# Antibody recognition of a Methylococcales CBS domain-containing protein

The target is a CBS domain-containing protein from Methylococcales: MLTKIKVSDYMSTTLVTFTESTNIFEAIKTMVKARITSAPVLNETGQIVGIFSERDCMNIAIDATYNQVMGGSVGEYMSSKVVSIKAESSILEVANRFNSSNIRSFPVYDDDGFVGMISRTDVLRAIAAF

The starting antibody Fv, with each chain numbered sequentially, is: VH: QVQLVQSGAEVKKPGASVKVSCKASGYTGILNYFHWVRQAPGQGLEWMGTINLNSGKTNYAQKFQGRVSMTRDTSTSTVYMELSSLRYEDTAVYYCARIWGEQLPGGIKIFFGGLGYWGQGTLVTVSS VL: QSVLTQPASVSGSPGQSITISCTGTSSVMRNEEGLSWYQQHPGKAPKLMIYEVSKRASGVSSRFSGSKSGNTASLTISGLQAEDEADYYCFSLKNYKYGVFGGGTKLTVL

Every effect described here rests on a computed assessment of a predicted interface, so neither structures nor outcomes are measured.

## The hydrophobic contacts and their polar neighbours

The first candidate combines heavy-chain I30V and I108Y and is expected to be a much weaker binder than the start. Originally, I30 in CDR-H1 rests against target L42 and F114, while I108 in CDR-H3 nestles among target F18, T22, E26 and T30, between a strand and a helix. The mutant cannot be placed reliably, so its contacts offer no explanation. The starting sequence remains the working design.

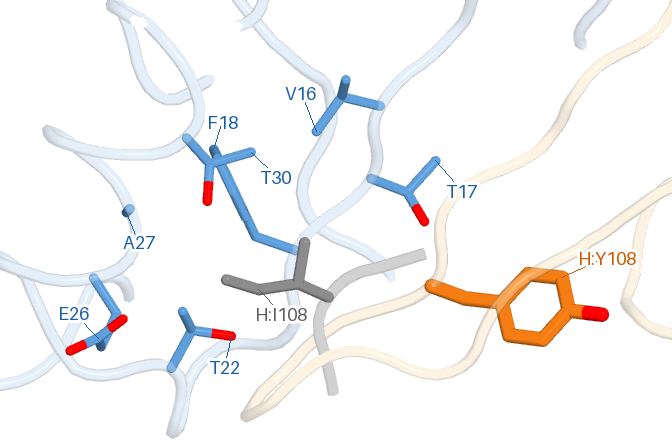
Heavy-chain I108Y is overlaid on the earlier pose, with the old side chain gray, the new one orange and target residues, including F18, T22, E26 and T30, blue. The close-ups each come from a single predicted structure, whose polar contacts are dashed; only those that persist from model to model count as bonds in the text.

Heavy-chain I30F with S55K is also expected to give a much weaker binder. F30 retains the isoleucine's partners and reaches target T17, but neighbouring heavy-chain L31 loses target V115. In CDR-H2, K55 touches target D112 without replacing the serine's hydrogen bond or forming a salt bridge. The larger side chains may disturb a close fit.

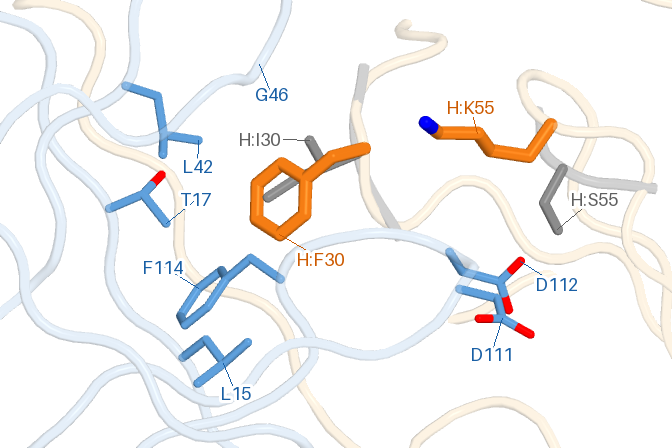
Heavy-chain I30F and S55K appear with target T17, L42, F114 and D112.

A much weaker binder is likewise expected from heavy-chain L31Y and F112Y. In the working design, L31 lies against target V115, and F112 in CDR-H3 against target T14. No dependable pose emerges for the mutant, leaving the role of each tyrosine open.

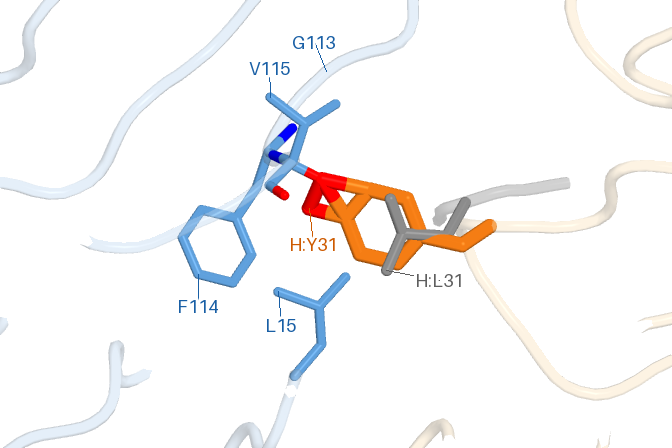
Heavy-chain L31Y is shown near target L15, F114 and V115.

With heavy-chain L31N and light-chain E33R, the candidate is expected to be a weaker binder. N31 trades nonpolar contact with target V115 for a hydrogen bond to the backbone of target F114. In CDR-L1, E33 hydrogen-bonds along the target's S12–T14 loop. Arginine keeps part of that network and forms a salt bridge with target D122, but approaches the like charge of target R125. Either exchange could be costly.

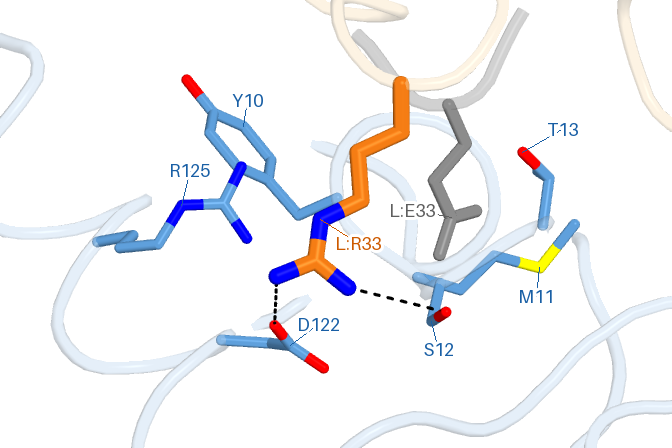
Light-chain E33R is shown with target S12, T13, D122 and R125, with the old binder overlaid on the new pose.

Pairing heavy-chain I108W with light-chain K97D is expected to make a much weaker binder. The new pose is uncertain, but the old contacts suggest reasons. Tryptophan may overfill the isoleucine's niche beside target F18, and aspartate puts a negative charge where K97, in CDR-L3, forms salt bridges with target D110 and D112.

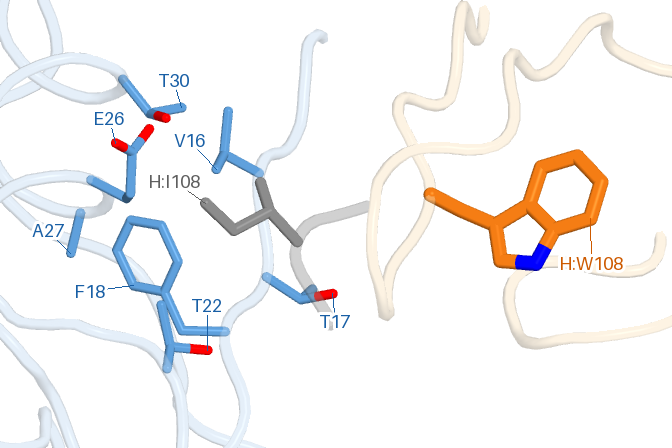
Heavy-chain I108W is overlaid on the earlier pose beside target F18, T22, E26 and T30.

The candidate carrying heavy-chain I30L and G106P is expected to be a weaker binder. Leucine still meets target L42 and F114. Proline, which lacks an amide hydrogen and restricts the shape of CDR-H3, loses the glycine's backbone hydrogen bond to target T22. Heavy-chain G107 gains bonds to target T19 and T22, apparently without making up the cost of the mutations.

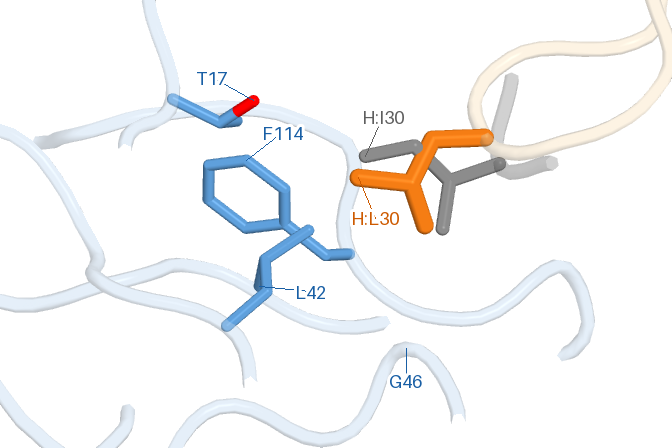
Heavy-chain I30L appears among target T17, L42, G46 and F114.

Heavy-chain L31F and light-chain Y96F together are expected to yield a much weaker binder. Y96 in CDR-L3 normally hydrogen-bonds to the backbone of target T13, and phenylalanine lacks its hydroxyl. As with L31Y, a candidate with a ring at heavy-chain position 31 has no reliable placement, which may reflect limited room beside target V115.

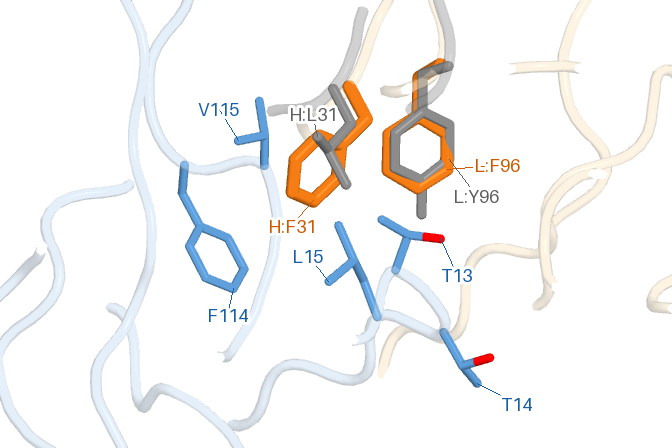
Light-chain Y96F and heavy-chain L31F are shown with target T13, L15, F114 and V115.

## The acidic loop and CDR-H3

Heavy-chain K57R with K109R is expected to produce a stronger binder. In CDR-H2, R57 keeps the lysine's salt bridge to target D111 and adds close contact with D111 and D112, plausibly because its broad guanidinium group suits this acidic loop. In CDR-H3, R109 preserves a backbone hydrogen bond to target T17. Neither mutation is tested alone, and both enter the working design.

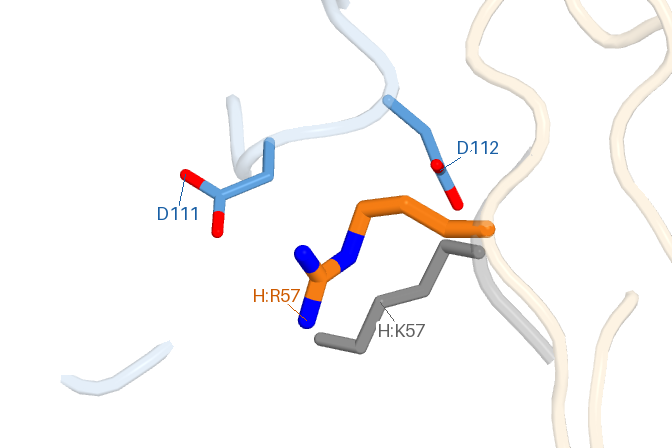
Heavy-chain K57R is shown beside target D111 and D112.

Adding heavy-chain G101I and Q103R is expected to make a stronger binder again. Neither CDR-H3 position touches the target consistently, before or after, although heavy-chain R57 gains a salt bridge to target D112. An indirect effect on loop shape is possible, but contacts at the mutated sites do not explain the gain. Both mutations are kept.

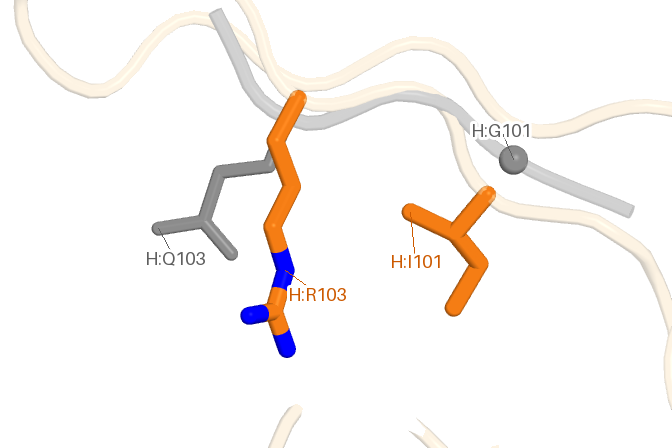
Heavy-chain G101I and Q103R are shown with no target residue near enough to draw.

The candidate with heavy-chain G107N and F111S is expected to be a much weaker binder. Where glycine only grazes the target, N107 meets target V16 and F18 and hydrogen-bonds to T30. Meanwhile, S111 bonds to target T14, giving up the phenylalanine's packing and backbone pairing with target L15. This suggests that CDR-H3 slips out of alignment with the target strand.

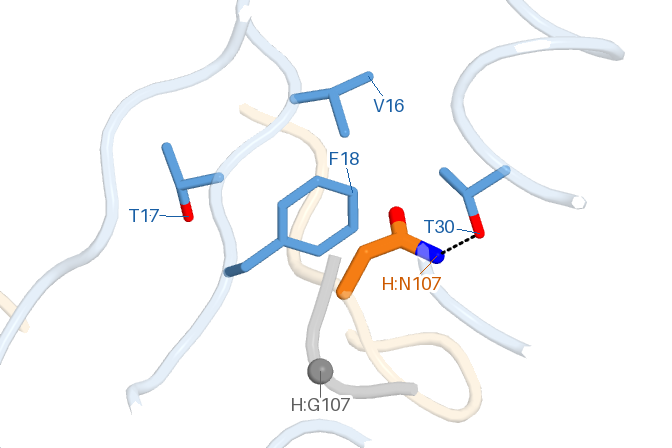
Heavy-chain G107N appears with target V16, F18 and T30, with the old binder overlaid on the new pose.

## The target's S8–T14 segment and flanking contacts

From heavy-chain I30F and light-chain N95V, a much weaker binder is expected. F30 keeps target L42 and F114 but loses G46, and heavy-chain L31 again parts from target V115, suggesting that the ring displaces its neighbour. In CDR-L3, valine loses the asparagine's hydrogen bond to the backbone of target S8 and most of its contact with target M11.

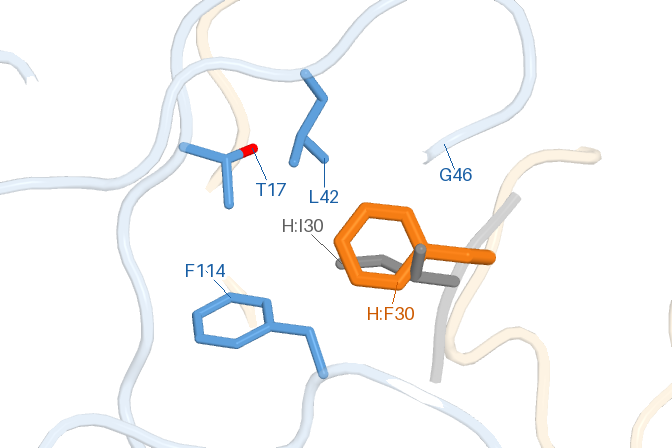
Heavy-chain I30F is shown among target T17, L42, G46 and F114.

Reverting heavy-chain R109K while adding light-chain E33R is expected to give a comparable binder. K109 maintains the backbone bond to target T17. R33 again exchanges part of the S12–T14 network for a salt bridge to target D122, near R125, while light-chain R30 pairs with target D9. Gains and losses may balance, which casts some suspicion on heavy-chain L31N in the earlier pairing. The working design is unchanged.

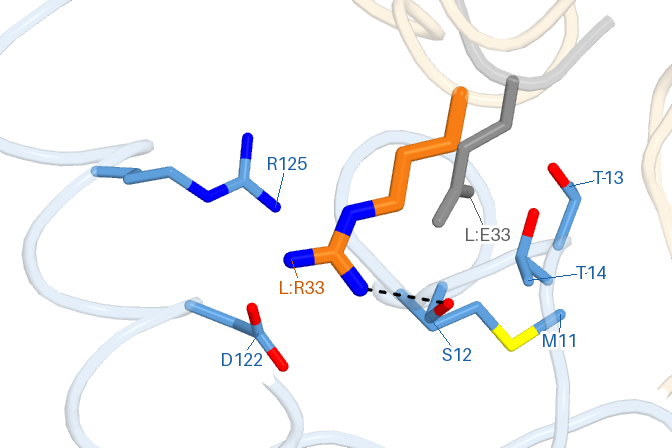
Light-chain E33R appears with target S12, T13, T14, D122 and R125.

## The strand edge and the surrounding loops

Heavy-chain R57K and F111L are expected to make a much weaker binder. K57 touches target D112 but lacks the arginine's salt bridges. L111 retains the backbone bond to target L15 yet loses the ring's packing against it. Together with F111S, this suggests that the aromatic side chain matters, although neither mutation is isolated.

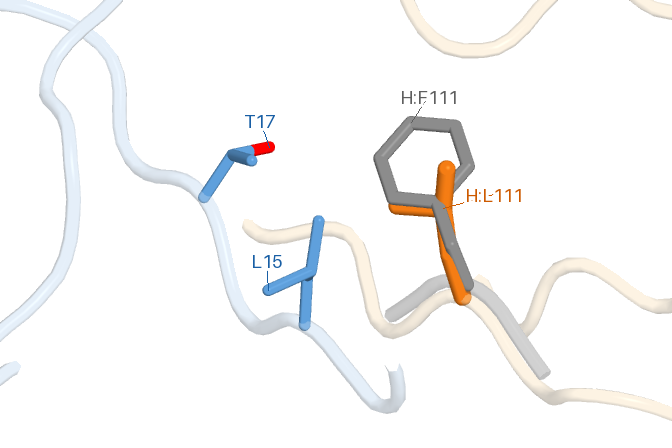
Heavy-chain F111L is shown beside target L15 and T17.

With heavy-chain R57N and R109N, the candidate is expected to be about as strong a binder as the working design. N57 replaces salt bridges with hydrogen bonds to target D112 and the D111 backbone, so a neutral donor appears adequate here. N109 keeps the bond to target T17, which involves only backbone atoms. Neither mutation is retained.

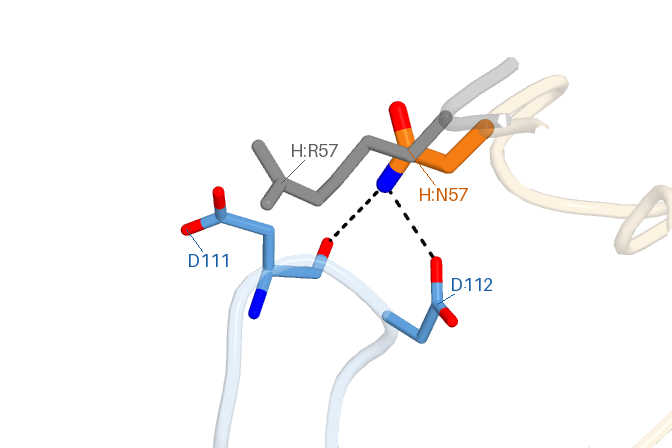
Heavy-chain R57N is shown beside target D111 and D112.

A stronger binder is expected from heavy-chain F112Y and G114A, both in CDR-H3. Y112 lies against target T14 as phenylalanine does, position 114 has no persistent target contact either way, and heavy-chain I30 loses target G46 and F114. These contacts do not account for the gain, though alanine might steady the loop. The result also points toward heavy-chain L31Y as the liability in the earlier tyrosine pair. Both F112Y and G114A join the working design.

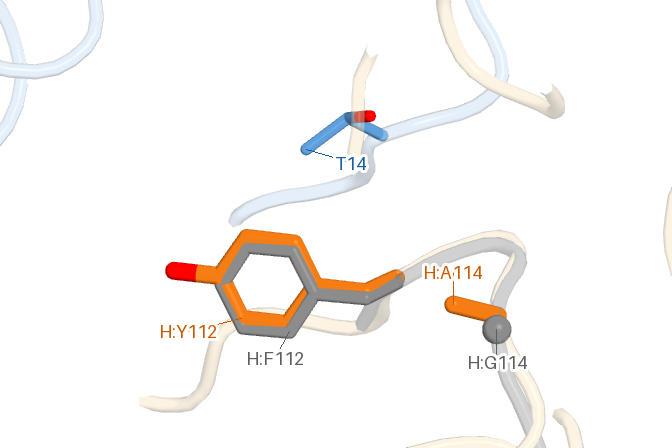
Heavy-chain F112Y and G114A appear with target T14.

Heavy-chain S55D with light-chain Y96R is expected to give a weaker binder. D55 replaces a hydrogen bond to target D112 with a nearby like charge, and heavy-chain Y33 and N52 lose their packing against that residue. R96 bonds to the backbones of target T13 and V115 but loses the tyrosine's packing against T13. Repulsion at the acidic loop is a plausible contributor.

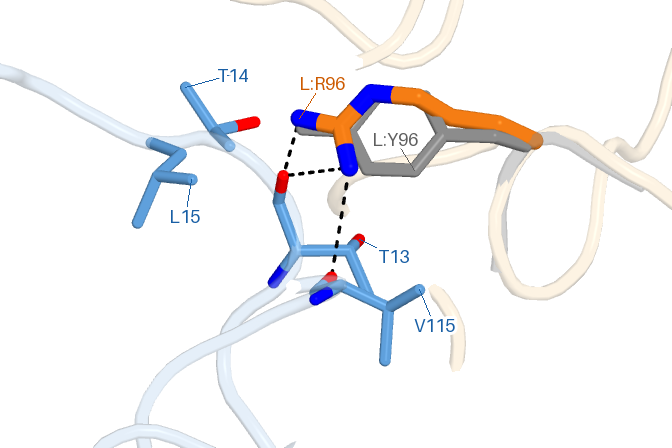
Light-chain Y96R is shown with target T13, T14, L15 and V115.

The candidate bearing heavy-chain I30E and G107Y is expected to be a much weaker binder. Its placement is unresolved, so any explanation rests on the old contacts. Glutamate brings charge to a nonpolar contact with target L42, and tyrosine adds bulk where glycine skims target T17 and T19. Neither mutation is kept.

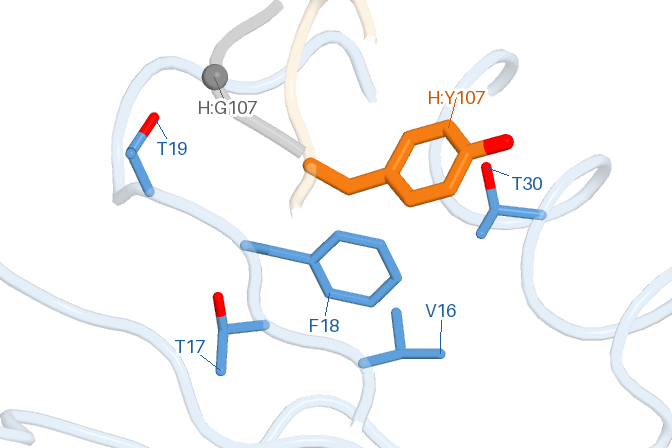
Heavy-chain G107Y is overlaid on the earlier pose near target T17, F18, T19 and T30.

## The interface as a whole

The best design carries heavy-chain K57R, G101I, Q103R, K109R, F112Y and G114A, and is expected to be a much stronger binder than the start, with a confidently predicted interface.

Its sequence is: VH: QVQLVQSGAEVKKPGASVKVSCKASGYTGILNYFHWVRQAPGQGLEWMGTINLNSGRTNYAQKFQGRVSMTRDTSTSTVYMELSSLRYEDTAVYYCARIWIERLPGGIRIFYGALGYWGQGTLVTVSS VL: QSVLTQPASVSGSPGQSITISCTGTSSVMRNEEGLSWYQQHPGKAPKLMIYEVSKRASGVSSRFSGSKSGNTASLTISGLQAEDEADYYCFSLKNYKYGVFGGGTKLTVL

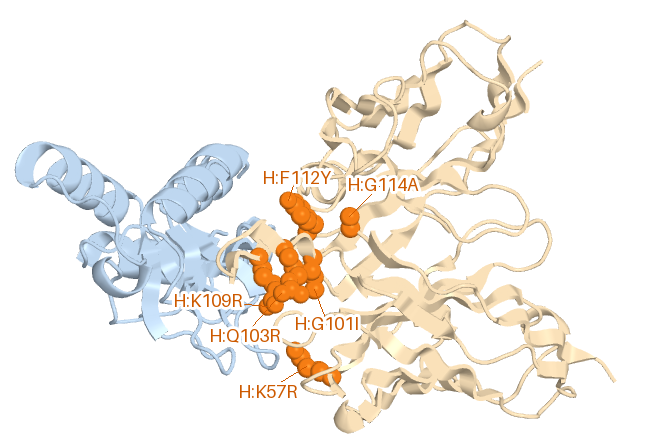
The whole complex shows the target in pale blue and the binder in pale orange, with side chains that differ from the start as orange spheres.

The predictions favor a CDR-H3 whose backbone pairs with target L15 and T17 through heavy-chain positions 111 and 109. Position 109 accepts several polar side chains, whereas 111 appears to prefer phenylalanine. The best design also sets heavy-chain I108 against target F18, I110 against V16 and Y112 against T14, while heavy-chain I30 and L31 provide aliphatic contacts with target L42 and V115.

At the target's acidic D110–D112 loop, the predictions favor hydrogen-bond donors and positive charges: heavy-chain Y33, S55 and arginine or asparagine at 57, with light-chain K97. Along target S8–T14, they favor retaining the hydrogen bonds of light-chain N95 and Y96, while light-chain position 33 seems more adaptable. CDR-H3 positions without direct contact can also improve predicted binding.

Because the mutations come in pairs, the cautions remain inferences. The predictions argue against aromatic bulk at heavy-chain 30, 31 and 108, against replacing heavy-chain G106 or G107, against shrinking heavy-chain F111, and against acidic side chains facing the target's acidic loop.